# Designing a nanobody against a bacterial cupin

A histidine stands out among the leucines and charged loop residues of one surface patch on a bacterial quercetin dioxygenase-like cupin family protein. Its ring can both form hydrogen bonds and lie against nonpolar side chains. Our binder for this patch is a nanobody, and every structure and binding effect described here comes from computation, with none measured at the bench.

Target sequence (possibly one domain of the protein): MTQPTIIRKHLLTATLGARQVTSVEIKEITFDSGQKAGLHLHPCPVTGYIVAGTAIMQIAGQEPLILKTGDAFYEPADTHIIEFSNYSAAEPMTFIAFYLLNGDQELIKML

Starting nanobody: EVQLVESGGGLVQAGGSLRLSCVASGITVETAVLAWYRQPPGNERDWVATIIKGKTSEADSVKGRFTVSRDNAKNTLYLQMNSLEPEDTATYYCWDVMRAIWGQGTLVTVSS

Predicted complex (target, then binder):
């Protein structure tokens, strides 16, 4: 009999170090065409996954990244994010964000 | 050439105050996106505060105790640190967010 094979595709490892995580908040977020999250910072680490569309993300000090449907991403705690926006002028972009919280941390600080 | 030079660090007792300075050249402090970071001994750099167009934002751990200000005529960014705690011991860095340029740092030691 042929045994089924589970495919485990690695997308991302986010190294958190010795950080304590007491809860994870999950949000599904949709950007319409032209919507942007400009300069911001997360007090907590954030991981995410692009469900539909295409995003552009730039962490301060790094090159911009194009995130396609099926890509995972990581926004480290206490790090300036210069840009996170819908890359398409024509289609919406949807992603899932996982906020890895310690206690009652804020999710985002808009700058 | 862009340079950021921090000063004002030193030894202070818990409960005390210090003001750090970051003198900039090659950029205009009034229009730049500037931040303070700190690196405790043996640890990663932590965000402290950011200023953009006169609006300031601070990390929760220092909110109410640390204040960012600037003197545009001297092209200098300041960090006023009050009610200092031993946990505030770190090397403090000035950071130009958009240009990804760090200063050299200034050491603050808070004794109990």
């Amino acid at each position: 009999m042929t045994q089924p094979t589970i495919i485990r595709k690695h997308l991302l490892t986010a190294t958190l170090g010795a950080r304590q995580v007491t809860s994870v908040e999950i949000k599904e977020i949709t950007f319409d065409s032209g919507q942007k999250a400009g300069l911001h910072l997360h007090p907590c680490p954030v991981t995410g996954y692009i469900v539909a569309g295409t995003a552009i993300m730039q962490i301060a000090g790094q090159e911009p990244l194009i995130l396609k449907t099926g890509d995972a991403f990581y926004e480290p705690a206490d790090t300036h994010i210069i840009e996170f926006s819908n890359y398409s002028a024509a289609e919406p972009m949807t992603f899932i964000a996982f906020y890895l919280l310690n206690g009652d941390q804020e999710l985002i600080k808009m700058l | 050439e862009v340079q950021l030079v921090e000063s004002g660090g030193g030894l202070v007792q818990a409960g005390g105050s210090l003001r750090l300075s970051c003198v900039a050249s090659g950029i205009t402090v009034e229009t730049a996106v500037l931040a303070w970071y700190r690196q405790p001994p043996g640890n990663e750099r932590d965000w402290v505060a950011t200023i953009i167009k006169g609006k300031t934002s601070e990390a929760d751990s220092v909110k109410g105790r640390f204040t960012v200000s600037r003197d545009n005529a001297k092209n200098t960014l300041y960090l006023q640190m009050n009610s200092l705690e031993p946990e505030d011991t770190a090397t403090y860095y000035c950071w130009d967010v958009m240009r990804a340029i760090w200063g050299q740092g200034t050491l603050v030691t808070v004794s109990s």

Numbering runs sequentially along each chain, without an antibody numbering scheme. That histidine is the target's H80, and the nanobody's Y37, T50 and V97 gather around it. The nanobody's framework also supplies W47, which lies against target L41, D78 and K109, and D60, which forms a salt bridge with K109.

Each design adds mutations to the reference, the best design so far, and is compared with it. Mutated positions always belong to the nanobody.

## 1. V to N at position 97

V97, in CDR3, rests against the target's H80. Asparagine here is predicted to destabilize the complex. The design has no reliable bound structure, so its contacts are unknown, but a polar amide may be a poor substitute for valine's nonpolar surface.

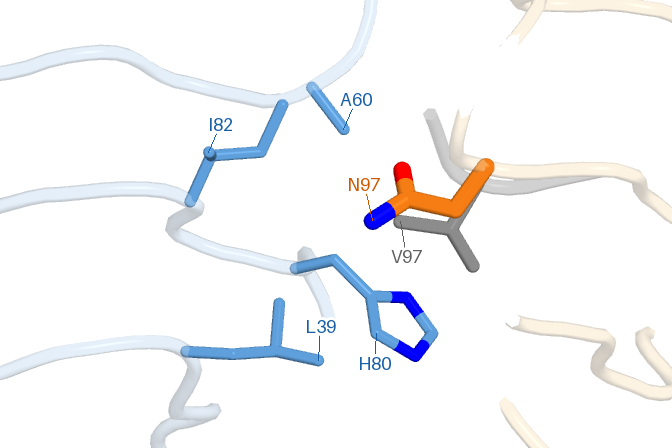
V to N at position 97, overlaid on the reference pose near target L39, A60, H80 and I82, with the old side chain gray, the new one orange and target residues blue. Only one of the repeated predictions is pictured each time, with dashes for its possible hydrogen bonds; the text goes by what most predictions agree on, which may be fewer bonds.

## 2. V to H at position 97

The same valine beside target H80 becomes histidine. The mutation is predicted to be damaging, and the binding geometry is again uncertain. Two histidine rings can stack, but this one may be too large or too polar for the space.

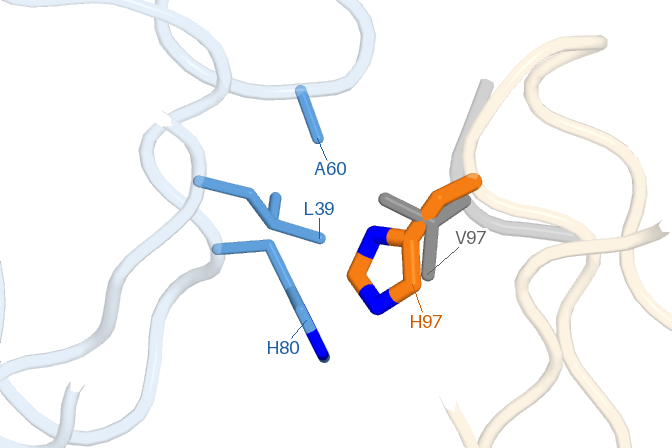
V to H at position 97, overlaid on the reference pose near target L39, A60 and H80.

## 3. T to W at position 50

T50, in CDR2, hydrogen bonds to target H80 and sits against target L111. Tryptophan is predicted to destabilize the complex, and no dependable pose emerges. Losing the hydroxyl and adding a bulky double ring are both plausible causes.

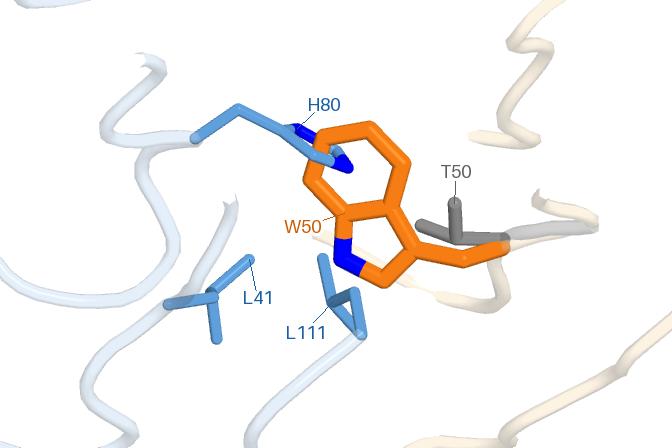
T to W at position 50, overlaid on the reference pose near target L41, H80 and L111.

## 4. T to M at position 50, E to Q at position 58

T50 touches both H80 and L111 on the target, while E58, also in CDR2, only grazes target K109. Together the mutations are predicted to be damaging, leaving the nanobody's placement unclear. Methionine lacks threonine's hydroxyl and glutamine gives up a negative charge near a lysine, so either could be responsible.

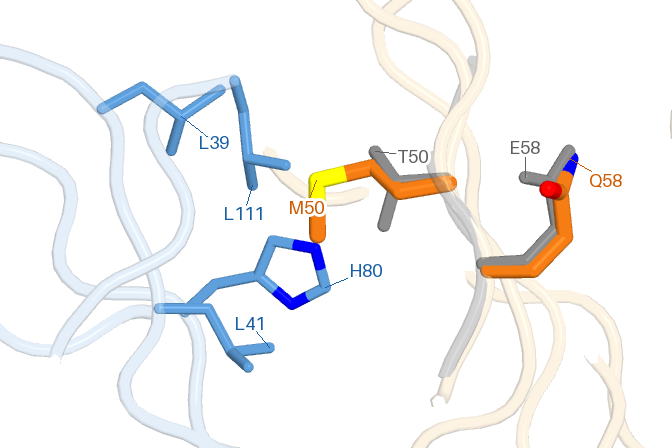
T to M at position 50 and E to Q at position 58, overlaid on the reference pose near target L39, L41, H80 and L111.

## 5. V to I at position 97

Isoleucine adds one carbon to the valine that contacts target H80. Even this conservative mutation is predicted to destabilize the complex. There is no trustworthy structure to inspect, but since the side chain stays nonpolar, limited room is a reasonable inference.

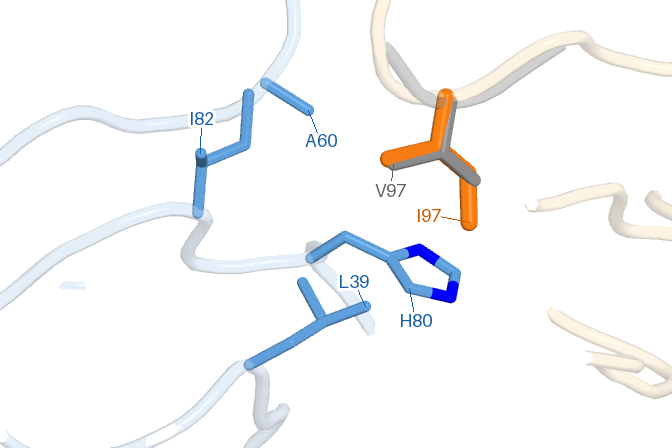
V to I at position 97, with target L39, A60, H80 and I82.

## 6. I to W at position 52, M to V at position 98

I52, in CDR2, brushes target L39 and L111, and M98, in CDR3, lies against target I82. The pair is predicted to be damaging and yields no settled pose. Tryptophan might crowd the leucines, or the shorter valine might fall short of I82; this design cannot separate the two.

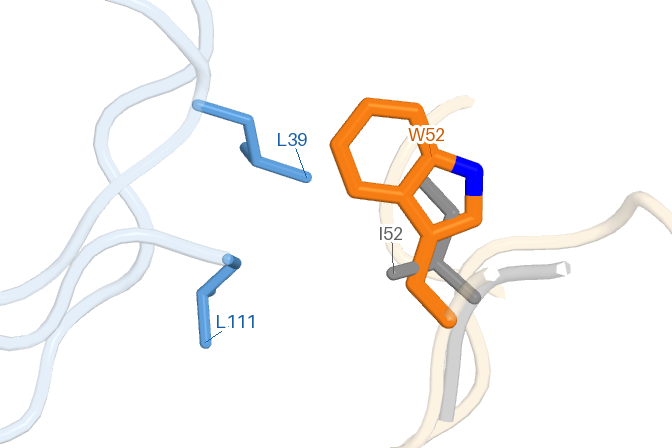
I to W at position 52, with target L39 and L111.

## 7. S to D at position 57

S57, in CDR2, makes only faint contact with target M110 and L111. Aspartate is predicted to destabilize the complex. Its contacts cannot be assigned, though placing a charge beside these nonpolar residues probably carries a cost in lost hydration.

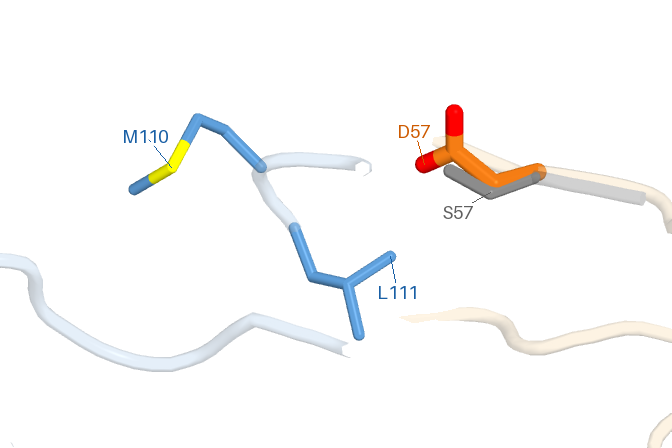
S to D at position 57, with target M110 and L111.

## 8. A to L at position 35

A35, in CDR1, just reaches target H80. Leucine is predicted to be damaging, with no convincing bound arrangement. Other nanobody side chains already surround the histidine, and a light contact need not mean there is space to fill.

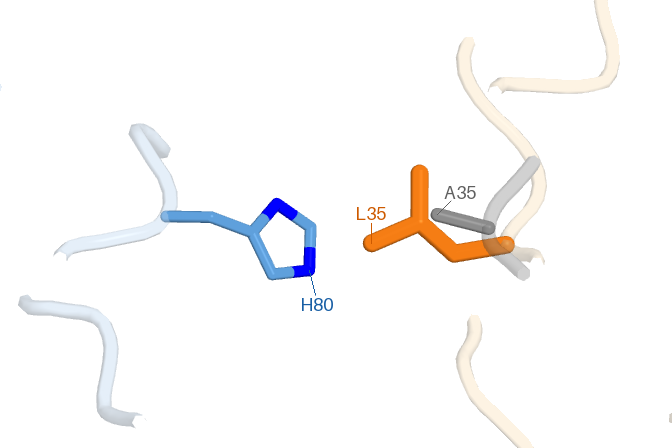
A to L at position 35, overlaid on the reference pose near target H80.

## 9. S to T at position 57

Threonine adds a methyl group to the serine that skims target M110 and L111. The mutation is predicted to stabilize the complex. T57 now nestles against target K109 and L111, probably because the methyl extends its nonpolar surface toward the leucine and the lysine's carbon chain. This design becomes the reference.

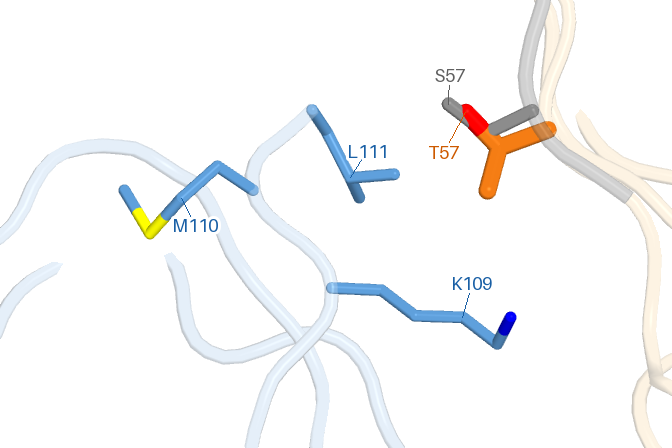
S to T at position 57, with target K109, M110 and L111.

## 10. V to I at position 97

With T57 in place, the valine against target H80 again becomes isoleucine. The mutation is predicted to destabilize the complex, although this time the contacts can be read. I97 still touches H80, nanobody W47 gains contact with that ring, and nanobody K55 hydrogen bonds to the backbone of target M110. Meanwhile nanobody Y37 loses its hydrogen bond to the backbone of target D78. The extra carbon may shift the fit, but these contacts alone do not explain the result.

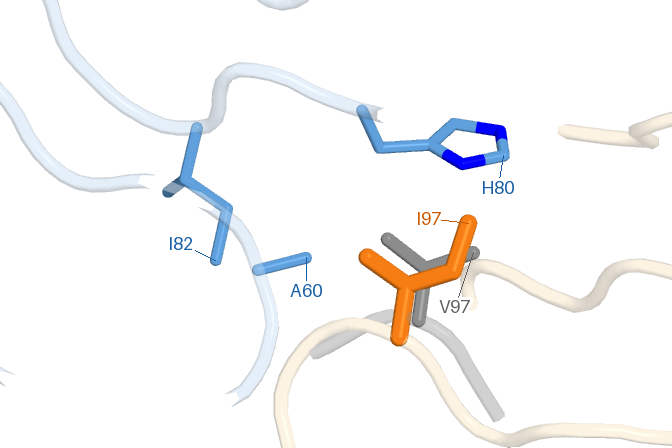
V to I at position 97, with target A60, H80 and I82.

## 11. V to H at position 33, A to Y at position 100

V33, in CDR1, lightly touches target L39, and A100, in CDR3, grazes target G61. The combination is predicted to be strongly damaging, and the pose is unresolved. A polar ring beside the leucine or a bulky one beside the glycine could be the cause.

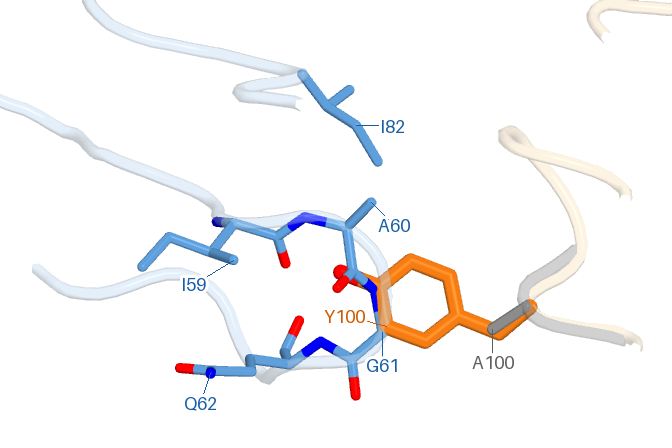
A to Y at position 100, overlaid on the reference pose near target I59, A60, G61, Q62 and I82.

## 12. T to F at position 50, K to A at position 55

T50 hydrogen bonds to target H80 and contacts L111, while K55, in CDR2, brushes target M110. These mutations are predicted to destabilize the complex greatly, with no reliable structure. Phenylalanine removes the hydroxyl and adds bulk, as tryptophan does, but shortening the lysine may also contribute.

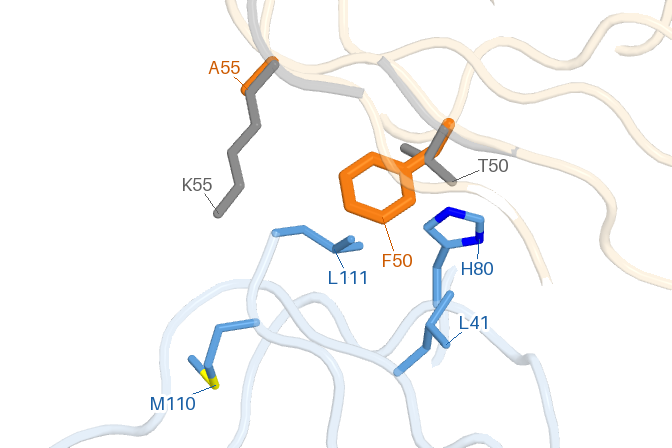
T to F at position 50 and K to A at position 55, overlaid on the reference pose near target L41, H80, M110 and L111.

## 13. K to Y at position 55

Here the lysine at the edge of target M110 changes alone. Tyrosine is predicted to be severely damaging, and the nanobody's position becomes uncertain. So faint an original contact does not explain so large an effect; the lysine's charge or flexibility may matter.

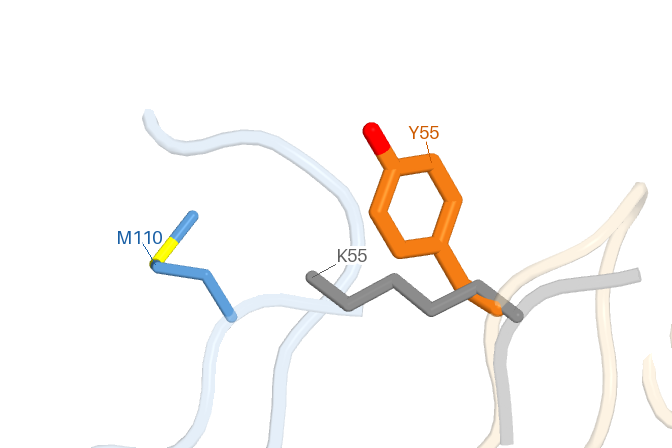
K to Y at position 55, overlaid on the reference pose near target M110.

## 14. T to L at position 50

Leucine replaces the threonine that spans target H80 and L111. A large destabilization of the complex is predicted, without a dependable pose. Leucine might seem a natural partner for L111, but like W, M and F it is larger than threonine and lacks its hydroxyl. Size, hydrogen bonding or both probably matter here.

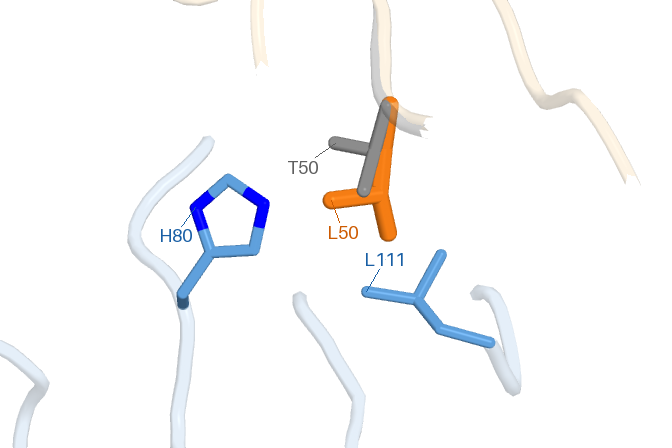
T to L at position 50, overlaid on the reference pose near target H80 and L111.

## 15. T to S at position 57, V to L at position 97

T57 lies against target K109 and L111, and V97 against target H80. The pair is predicted to be highly damaging, and no clear binding mode emerges. Serine undoes the gain of design 9, while leucine may crowd H80, although its own effect is not isolated.

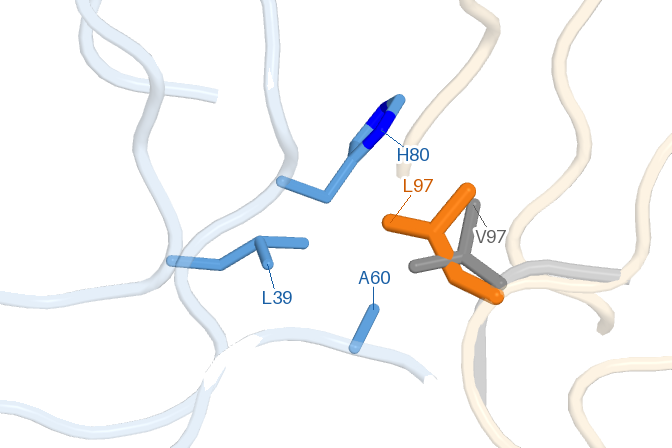
V to L at position 97, overlaid on the reference pose near target L39, A60 and H80.

## 16. V to I at position 33

Isoleucine lengthens the valine that only just reaches target L39. This mutation is predicted to be advantageous. I33 makes fuller contact with L39, and nanobody W47 gains a backbone hydrogen bond to target D78. The added carbon probably closes a small nonpolar gap, showing how the same mutation can suit position 33 and not position 97. This design is the new reference.

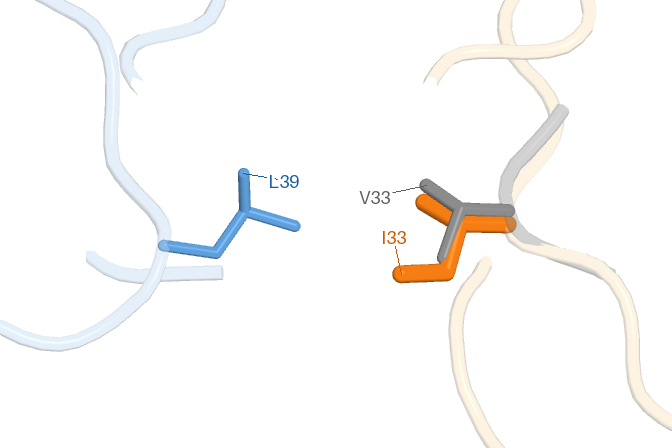
V to I at position 33, with target L39.

## 17. I to Y at position 52, T to V at position 57

I52 grazes target L39 and L111, and in the current reference T57 rests against L111. Together the mutations are predicted to stabilize the complex. Y52 still only brushes the leucines, while V57 contacts both K109 and L111. Elsewhere, nanobody T50 settles against target H80, K55 against L111 and W95 against A60.

The hydrogen bonds from nanobody Y37 and W47 to target D78 disappear, as does the close approach between D78 and the nanobody's similarly charged D46. Better nonpolar contact and less repulsion may outweigh the lost bonds, but neither mutation can take the credit alone. Both carry forward into the reference.

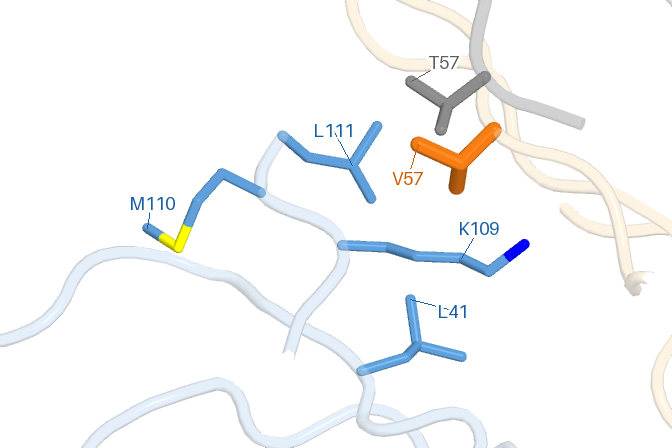
T to V at position 57, with target L41, K109, M110 and L111.

## 18. Y to F at position 52

Phenylalanine removes the hydroxyl from the tyrosine that skims target L39 and L111. The mutation is predicted to be tolerated, leaving stability about the same. F52 retains only a faint contact with L39, suggesting that the hydroxyl contributes little. The reference keeps Y52.

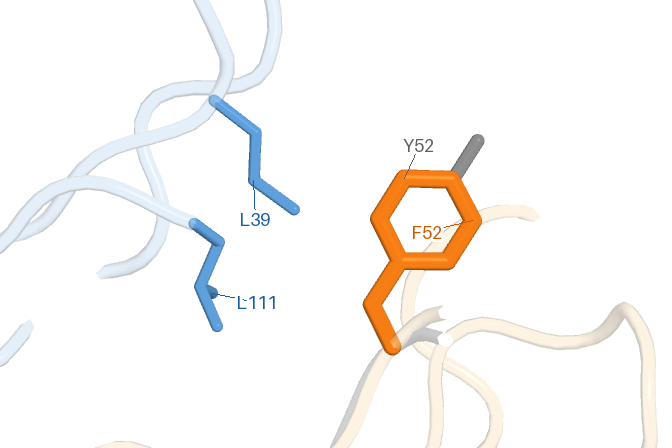
Y to F at position 52, with target L39 and L111.

## The best design

Design 17 is the best overall. It differs from the start by V to I at position 33, I to Y at position 52 and S to V at position 57. It is predicted to form a far more stable complex, and its interface is modelled with confidence.

Final nanobody: EVQLVESGGGLVQAGGSLRLSCVASGITVETAILAWYRQPPGNERDWVATIYKGKTVEADSVKGRFTVSRDNAKNTLYLQMNSLEPEDTATYYCWDVMRAIWGQGTLVTVSS

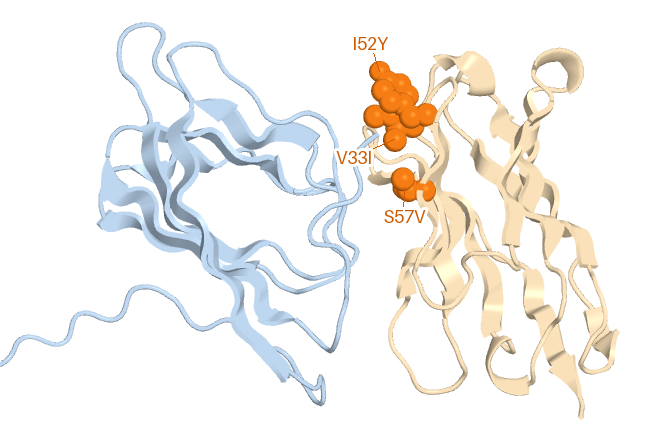
The final complex, with the target pale blue, the nanobody pale orange and side chains that differ from the start as orange spheres.

## What this target wants from a binder

The predictions favor a close fit around target H80, supplied by nanobody Y37, T50, W95 and V97, with hydrogen bonds from Y37 and T50. They favor keeping threonine at 50, valine at 97 and alanine at 35, since every design with a larger or more polar residue at these positions is predicted to be damaging.

Around that center, they favor modest nonpolar additions: isoleucine at 33 against target L39, and a small branched residue, threonine or valine, at 57 against K109 and L111. Tyrosine and phenylalanine serve about equally at 52. The best design also keeps nanobody W47 against target L41, D78 and K109, the salt bridge from D60 to K109, and M98 against I82, though none is tested alone.

The predictions argue against a negative charge at 57, tyrosine in place of K55, and extra bulk near H80. Where a contact is faint, they favor small steps, such as a single added carbon.